The target was a bacterial Fe3+-siderophore ABC transporter protein, or possibly one domain of it: MRVVSMVPSWTETLIAAGVDVVGRTKFCIHPAARVADVPVVGGTKKINWDKLRALDADLLLLDKEENPREMAEQSPIAVYASHVRSIDDVAPELAALSGRLDARPTAPTALVDLAERWRRVCVRPAERSPRALHELPGVLEWVERPGPHVDRLVYLIWRDPWMAVGPRTFIGSMLARLGFGAAHVTQNEKYPVVDLGAFDAARTLLCFSSEPYPFARYPEVMRQPGFGGAALVDGEVFSWFGVRALEFLERSIGDA

The starting design was a minibinder of 64 residues: MTEKEEAEERIRELVRSFFQGEGNPIQSLRGIAEILEEMEEEQKKDPDFDWDAFYQFVKEALNE

In silico complex, binder last:
């Protein structure tokens, strides 16, 4: 079965499972060596329908968090649209996708194995241990290491305005599973615009995601006055629900 | 339509998809980051390009 994936996390996952991915978005950059020869058919919000038709694909793979509904409605080929909002959604979606792709034996077996690995990382208790924020995994660079009195974190994805991530997002589920749910302070909204002055700065670690905003290029932005800590964190392992996030979770919770 | 006007329209489109409220804005924000980078490079070629005004436009668009 020949698949066009409009979802970077699915592209990485399907290639790792040996699925024939014949089309991708420009944001599907992993694994770099394997995607280099896969044609780009658009971005997550728009698709070049003529390029898609030329690929003679069997399935268009979408996700409701990533892709607009009209992309599914306009598709000239069969569509699978996942809805991954949390780490808890990944295993069921992998199992369903395995059933959808089951025309030949090896790829569906690999997807079932990945689904079981995701299931295992999700069943262990989250938030059972109060982890110190200096133990946060996935840090690319400590701009300022938090002391023991720093017991709150805010996960930032943009500046001007400041945009944070709430607990009911995929990233929020990752933080909770790693033992940082209680420390994760943000409004109920999934991706709120926030005022940094509303937080208790001296008790708060600011986590600056490496994407979508390129915080690494602007280190002065990460030095916000009065905050008890600041870190550049790997936005890909926290926000992509592919094999990289799975391996990150397996490494990070196996020792806790 | 100028390079600036084309970039502004692309920003509005990405922001509109962002406010449709159905999902994860991260890829739309990556699209905006790419446009910002493109226009920052355009400033080097066009001394009359007002980068600060363009950046302010993007900031204001994302606040509403």
């Amino acid at each position: 079965m020949r698949v066009v994936s409009m979802v970077p996390s699915w592209t990485e996952t399907l290639i790792a499972a040996g699925v024939d991915v014949v089309g991708r978005t420009k944001f599907c950059i992993h694994p770099a060596a394997r995607v280099a020869d896969v044609p780009v058919v658009g971005g997550t919000k728009k698709i070049n329908w003529d390029k898609l038709r030329a690929l003679d694909a069997d399935l268009l793979l979408l996700d409701k968090e990533e892709n607009p509904r009209e992309m599914a409605e306009q598709s000239p080929i069969a569509v699978y649209a996942s809805h991954v909002r949390s780490i808890d959604d990944v295993a069921p979606e992998l199992a369903a996708l395995s059933g959808r792709l089951d025309a030949r034996p090896t790829a569906p077996t690999a997807l079932v194995d990945l689904a079981e690995r995701w299931r295992r990382v999700c069943v262990r208790p989250a938030e059972r241990s109060p982890r110190a924020l200096h133990e946060l995994p996935g840090v690319l660079e400590w701009v300022e290491r938090p002391g023991p009195h720093v017991d709150r974190l805010v996960y930032l994805i943009w500046r001007d305005p400041w945009m944070a991530v709430g607990p009911r997002t995929f990233i929020g589920s990752m933080l909770a599973r790693l033992g940082f749910g209680a420390a994760h302070v943000t409004q109920n909204e999934k991706y709120p615009v926030v005022d940094l002055g509303a937080f208790d700065a001296a008790r708060t670690l600011l986590c600056f995601s490496s994407e979508p905003y390129p915080f690494a290029r602007y280190p002065e932005v990460m030095r916000q006055p009065g905050f008890g800590g600041a870190a550049l964190v790997d936005g890909e392992v926290f926000s992509w629900f592919g094999v990289r996030a799975l391996e990150f979770l397996e490494r990070s919770i196996g020792d806790a | 339509m100028t390079e600036k006007e084309e970039a502004e329209e692309r920003i509005r489109e990405l922001v509109r998809s962002f406010f449709q409220g159905e999902g994860n804005p991260i890829q739309s924000l990556r699209g905006i980051a790419e446009i910002l980078e493109e226009m920052e490079e355009e400033q080097k070629k066009d001394p009359d390009f007002d980068w600060d005004a363009f950046y302010q436009f993007v900031k204001e668009a994302l606040n509403e």

The site consisted mostly of target loops. A hydrophobic patch of I157, W158, M163 and P212 met the binder's second helix, and around it lay charged target residues such as K26, K46, E65, D160, E211 and R217. None of these binders was made or assayed, so every structure and effect on binding is a prediction.

Each variant was built on the current lead, initially the starting design. Edited positions always belong to the binder.

The first variant changed E to S at position 34 and E to Y at position 37, both in helix 2. E34 had paired with target K26 and leaned on target F27, while E37 had formed a salt bridge with target R217. The calculation was indifferent. S34 made no lasting contact and Y37 rested against R217, suggesting that neither salt bridge was essential. The edits were not kept.

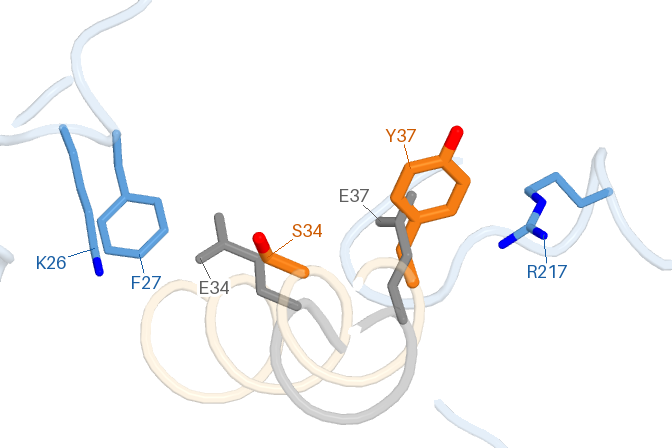
E to S at position 34 and E to Y at position 37 near target K26, F27 and R217, with old side chains gray, new ones orange and target residues blue. Here and below, any dashes link polar atoms that lie close in one sampled model; the discussion ignores those that don't recur across predictions.

Next came Q to Y at position 27 in helix 2 and Q to N at position 56 in helix 3. Q27 had touched target T44, and Q56 had no regular partner. The variant came out about level with the current lead, which stayed. Y27 spread across target P8, F27, T44 and E66 and hydrogen-bonded to W240, but the broader contact brought no clear predicted gain.

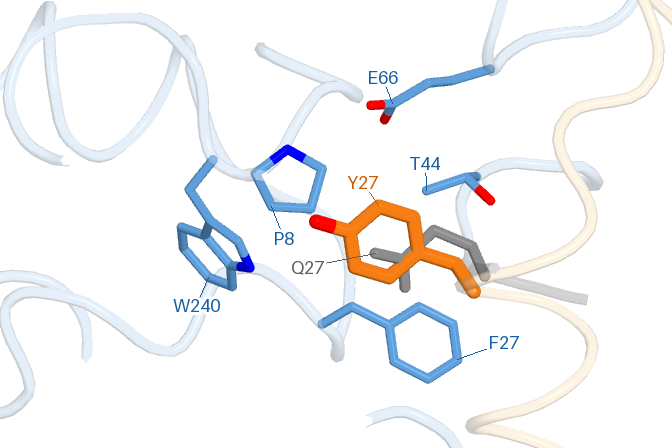
Q to Y at position 27, with target P8, F27, T44, E66 and W240.

Another variant combined I to L at position 26, E to P at position 37 and Y to Q at position 55. I26 had sat against target P212, E37 had paired with target R217, and Y55, in helix 3, had hydrogen-bonded to target R159 and D160. The calculation strongly disfavored it. L26 reached target I157 as well as P212, but P37 only grazed R217 and Q55 lost contact. Proline may have distorted helix 2, though its effect was not isolated.

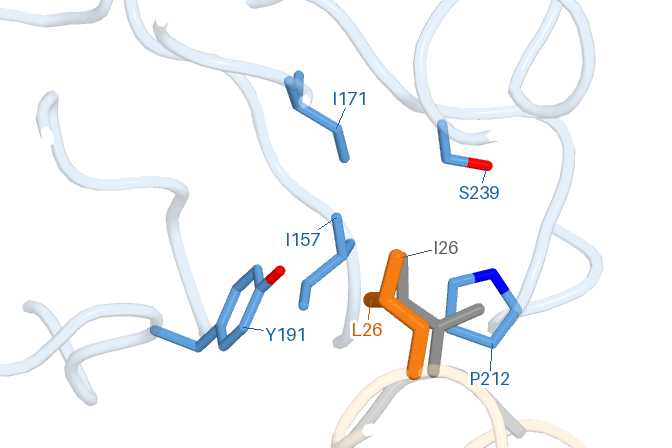
I to L at position 26, among target I157, I171, Y191, P212 and S239.

R to F at position 30 was paired with L to Y at position 62. R30, in helix 2, had bridged to target E211 while lying across F27 and P212; L62, in helix 3, had nestled against target W158, P161 and M163. This pair was heavily disfavored, and no reliable binding arrangement emerged. Losing the charge pair, crowding the hydrophobic patch, or both could have been responsible.

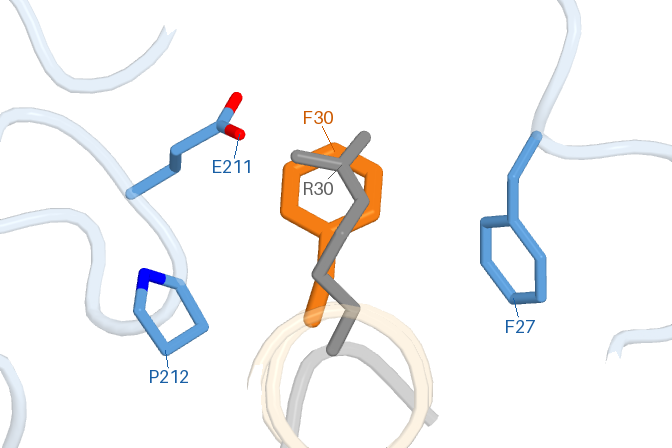
R to F at position 30, with target F27, E211 and P212.

Within helix 2, S to L at position 28 joined E to Y at position 37. S28 had brushed target K45, and E37 had bridged to target R217. The calculation disfavored this by a wide margin. L28 found no partner, Y37 only skimmed R217, and the binder shifted, breaking the backbone hydrogen bond between its N24 and target E65. Since Y37 had been tolerated earlier, the bulkier leucine was the likelier cause.

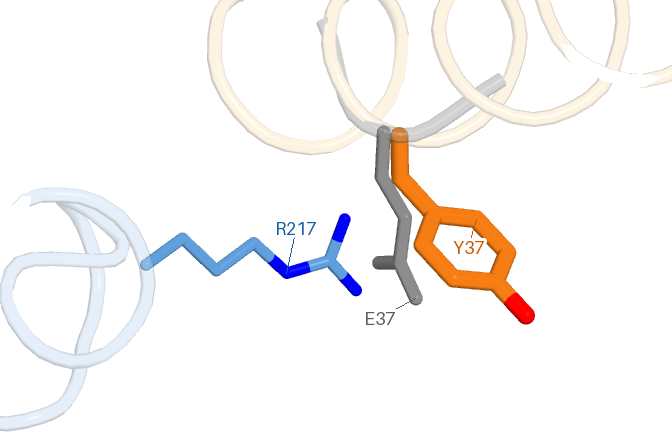
E to Y at position 37 beside target R217, with the old binder laid onto the new pose.

The next edits were E to K at position 13, E to A at position 22 and L to E at position 29. E13 in helix 1 and E22 in the following loop had formed salt bridges with target K46 and R69, respectively. L29 in helix 2 had contacted target I157, W158, M163 and P212. The calculation strongly disfavored the set and could not place the binder with confidence. Burying a carboxylate in the hydrophobic patch was a plausible cause, although both salt bridges had also lost their acidic partners.

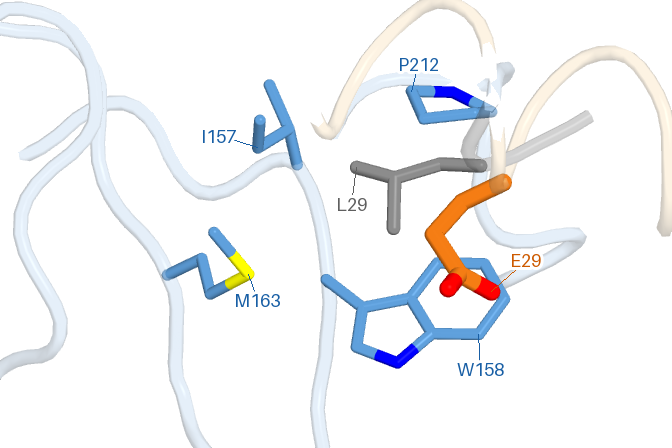
L to E at position 29, with target I157, W158, M163 and P212.

One variant changed N to H at position 24, I to P at position 26 and K to R at position 59. N24, in the loop before helix 2, had lain against target Y191 and bonded backbone to backbone with E65. I26 had touched target P212, and K59 in helix 3 had paired with target D160. The combination was sharply disfavored, leaving no dependable model of the complex. Histidine and proline may have disturbed the entry into helix 2.

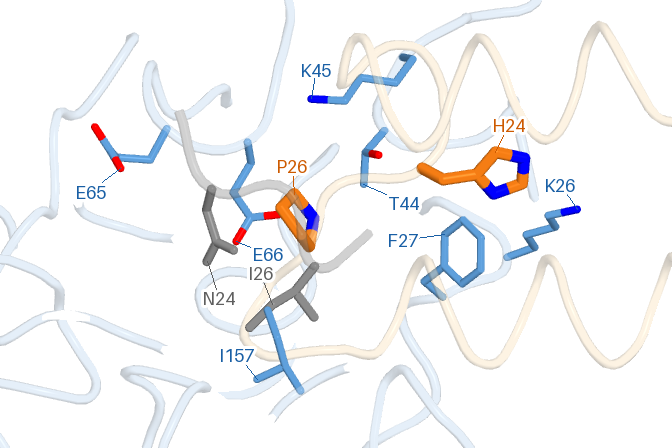
N to H at position 24 and I to P at position 26, laid onto the earlier pose near target K26, F27, T44, K45, E65, E66 and I157.

N to I at position 24 came with L to V at position 62. N24 had met target E65 and Y191, and L62 had met target W158, P161 and M163. The calculation heavily disfavored the pair, and the binder's placement was uncertain. Branched isoleucine might have strained the loop, while the shorter valine might have fallen short of the patch.

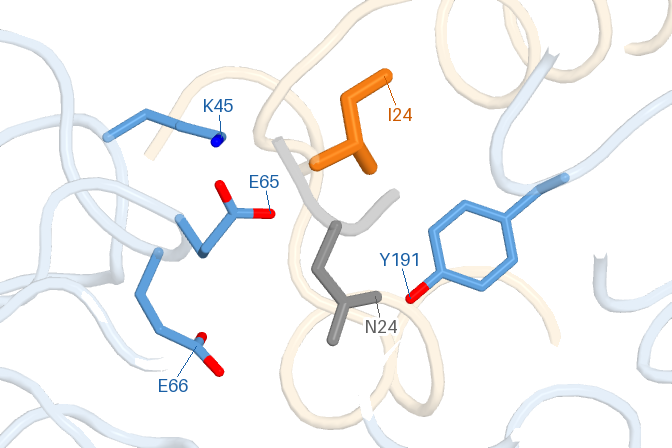
N to I at position 24, with target K45, E65, E66 and Y191.

Then came Q to W at position 27, S to D at position 28 and Y to H at position 55. Q27 had touched target T44, S28 had grazed target K45, and Y55 had bonded to target R159 and D160. The variant was neither favored nor disfavored, and was set aside. W27 covered target P8, F27, T44, E66 and W240, D28 formed a salt bridge with K45, and H55 stayed against D160. The gains may have offset the lost tyrosine hydrogen bonds.

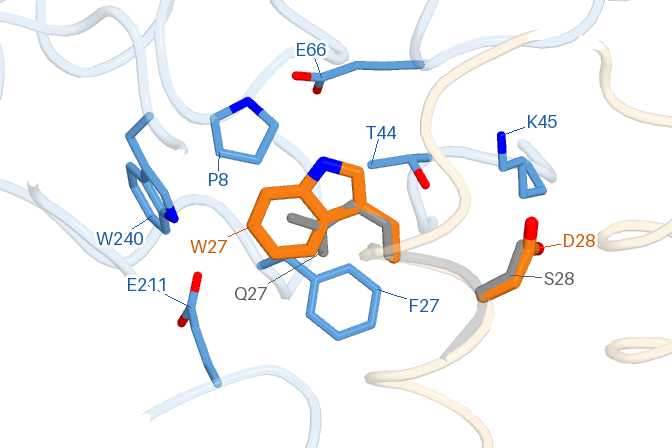
Q to W at position 27 and S to D at position 28, with target P8, F27, T44, K45, E66, E211 and W240.

The following variant combined I to L at position 32, A to S at position 33 and Y to D at position 55. I32 and A33 in helix 2 had rested on target W158, and Y55 on target D160. The calculation disfavored it. L32 and S33 still reached W158, but D55 lost contact and the binder moved. An acid near D160, or a hydroxyl against the tryptophan ring, may have fitted poorly.

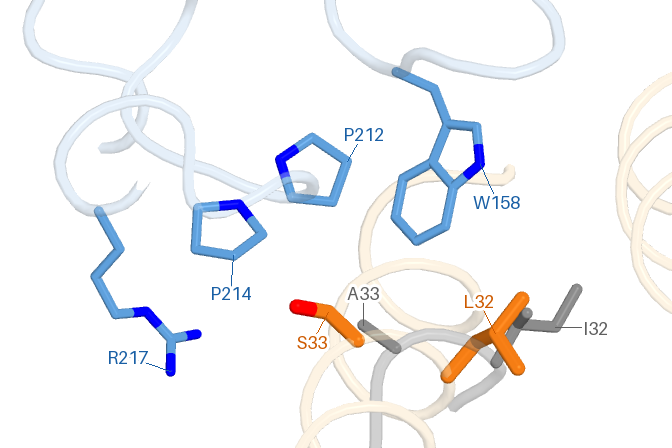
A to S at position 33 and I to L at position 32, with target W158, P212, P214 and R217.

E to F at position 34 was tried with Y to L at position 55. E34 had engaged target K26 and F27, and Y55 target R159 and D160. The calculation saw little difference, so the current lead stayed. Neither new side chain held on to the target, which suggested that the Y55 hydrogen bonds were dispensable.

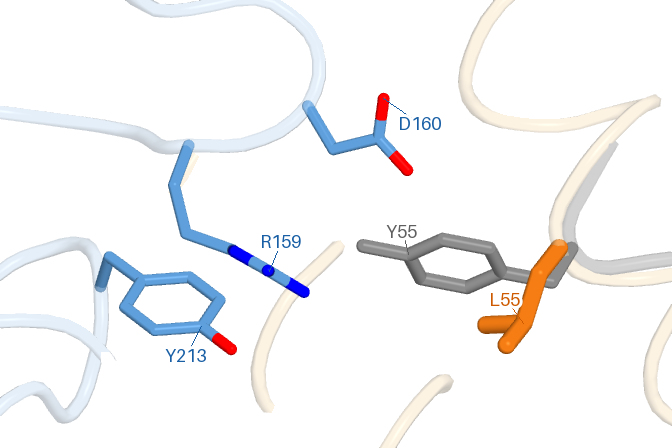
Y to L at position 55, with target R159, D160 and Y213.

S to T at position 17 accompanied N to V at position 24. S17 in helix 1 had lightly touched target K45, while N24 had sat against target E65 and Y191. This variant was disfavored. T17 lost contact, and V24 kept the backbone bond and Y191 but no longer lay against E65. The binder shifted, pulling its P25 off Y191. The loop may have suited asparagine better than a branched hydrophobic residue.

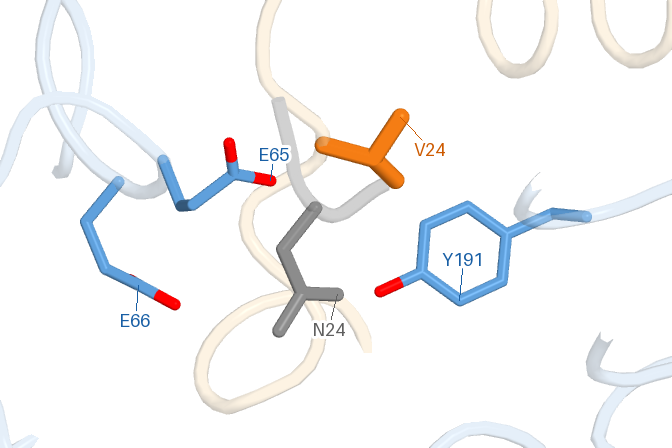
N to V at position 24, with target E65, E66 and Y191.

Another set comprised E to L at position 13, L to Y at position 29 and E to H at position 37. The glutamates had paired with target K46 and R217, and L29 had filled the hydrophobic patch. The calculation strongly disfavored it and settled on no trustworthy arrangement. Tyrosine may have been too large for leucine's place, though the two missing acids could also have mattered.

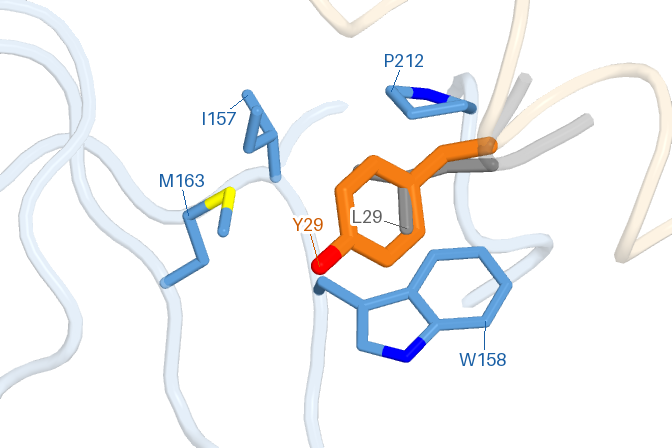
L to Y at position 29, with target I157, W158, M163 and P212.

In helix 2, I to Y at position 26 was combined with A to V at position 33. I26 had leaned on target P212 and A33 on target W158. The pair was heavily disfavored. Y26 added target I157, I171 and Y191 and hydrogen-bonded to E211 and S239, while V33 added target P212. Yet the binder was displaced, and its N24 lost the backbone bond to target E65. The extra bulk may have levered the helix out of position.

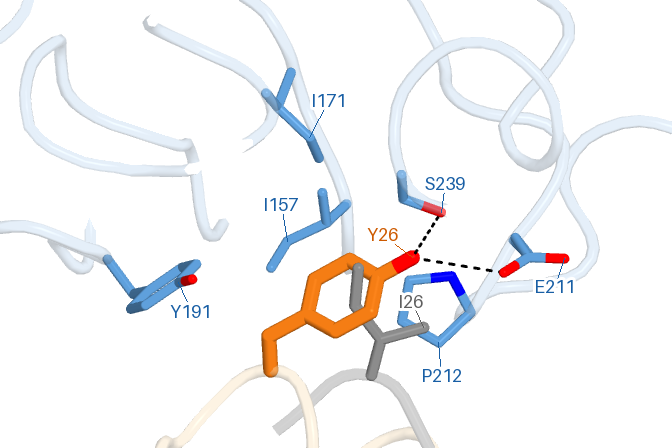
I to Y at position 26, with target I157, I171, Y191, E211, P212 and S239.

Next were I to V at position 11, F to I at position 18 and Q to Y at position 27. In helix 1, I11 had lacked a target partner and F18 had touched target M163; Q27 had touched target T44. The calculation favored this variant, and it became the current lead with all three edits. Y27 lay across target P8, F27, T44, E66 and W240, while V11 and I18 stayed clear of the target. Y27 had brought no gain earlier, so the contacts alone did not explain the result. The smaller helix 1 residues may have eased the binder's own packing.

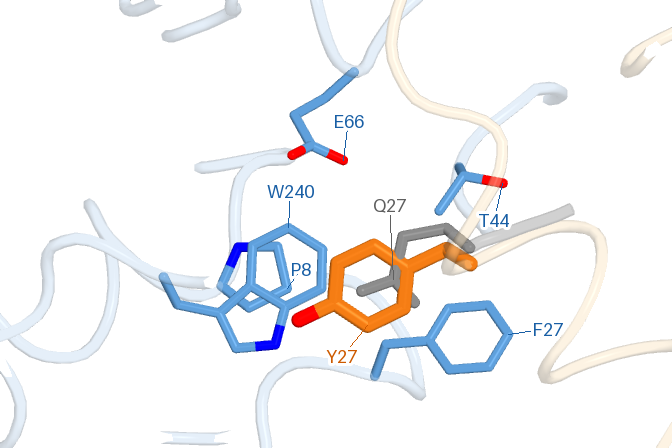
Q to Y at position 27, with target P8, F27, T44, E66 and W240.

On that background came R to K at position 30, E to M at position 40 and K to R at position 59. In the current lead, R30 had rested on target F27, E40 in helix 2 had hydrogen-bonded to target Y218, and K59 had paired with target D160. The set was disfavored. K30 and R59 formed salt bridges with target E211 and D160, but M40 only brushed R217 and Y218, and binder Y27 slipped off target P8 and F27. Losing the polar contact at position 40 was one possible reason.

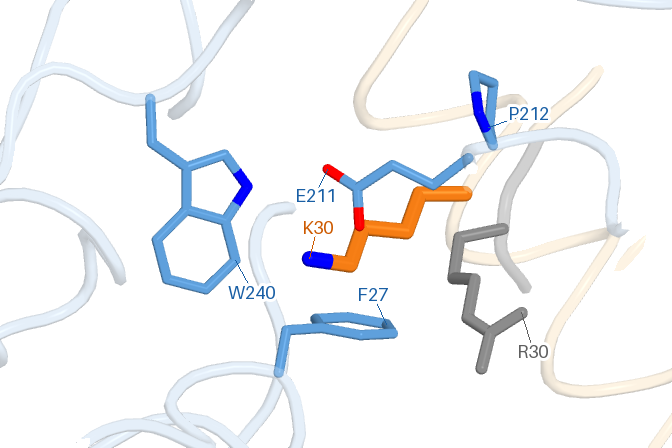
R to K at position 30, with target F27, E211, P212 and W240.

S to D at position 17 was paired with E to S at position 34. In the current lead, S17 had lain against target K45 and E34 had bridged to target K26. The calculation favored the pair, and both edits were kept. D17 only grazed K45, and S34 rested on target F27. Elsewhere, binder N24 gained a hydrogen bond to target Y191, I26 reached target I157, and Y27 traded target P8, F27 and T44 for E65. An acid near the target's lysines or a small resettling of helix 2 may have helped, but neither edit was tested alone.

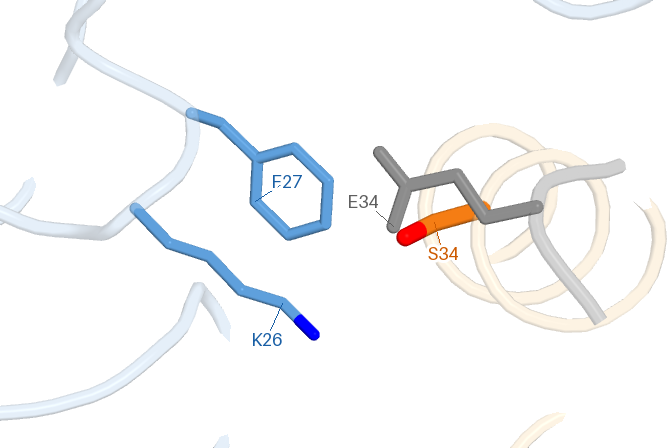
E to S at position 34, with target K26 and F27.

That variant was the best overall, strongly favored over the start and with a confidently predicted interface. It carried V11, D17, I18, Y27 and S34: MTEKEEAEERVRELVRDIFQGEGNPIYSLRGIASILEEMEEEQKKDPDFDWDAFYQFVKEALNE

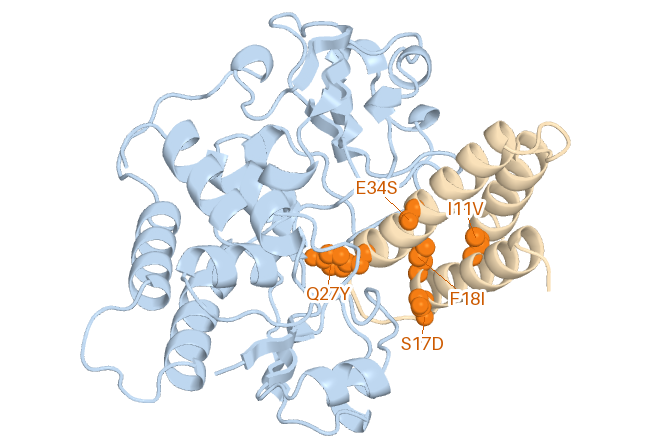
The whole final complex, with the target pale blue, the binder pale orange and side chains that differ from the start as orange spheres.

For this target, the predictions favored a binder that covers W158 and its neighbors with modestly sized aliphatic side chains: I26, L29, I32, A33, L36 and L62. They favored keeping N24, with its backbone bond to target E65, and R30 facing target E211. Every variant that edited position 24, 26, 29, 30, 33 or 62 was disfavored, although each carried more than one edit.

At the rim, the best design matched charges, with E13, E22, E40 and K59 opposite target K46, R69, R217 and D160. Position 27 accepted large aromatics, position 34 did not need its acid, and position 55 tolerated leucine or histidine. The predictions argued against charge or extra bulk in the hydrophobic patch, new prolines in helix 2, and added contacts that come at the price of moving the loop around N24.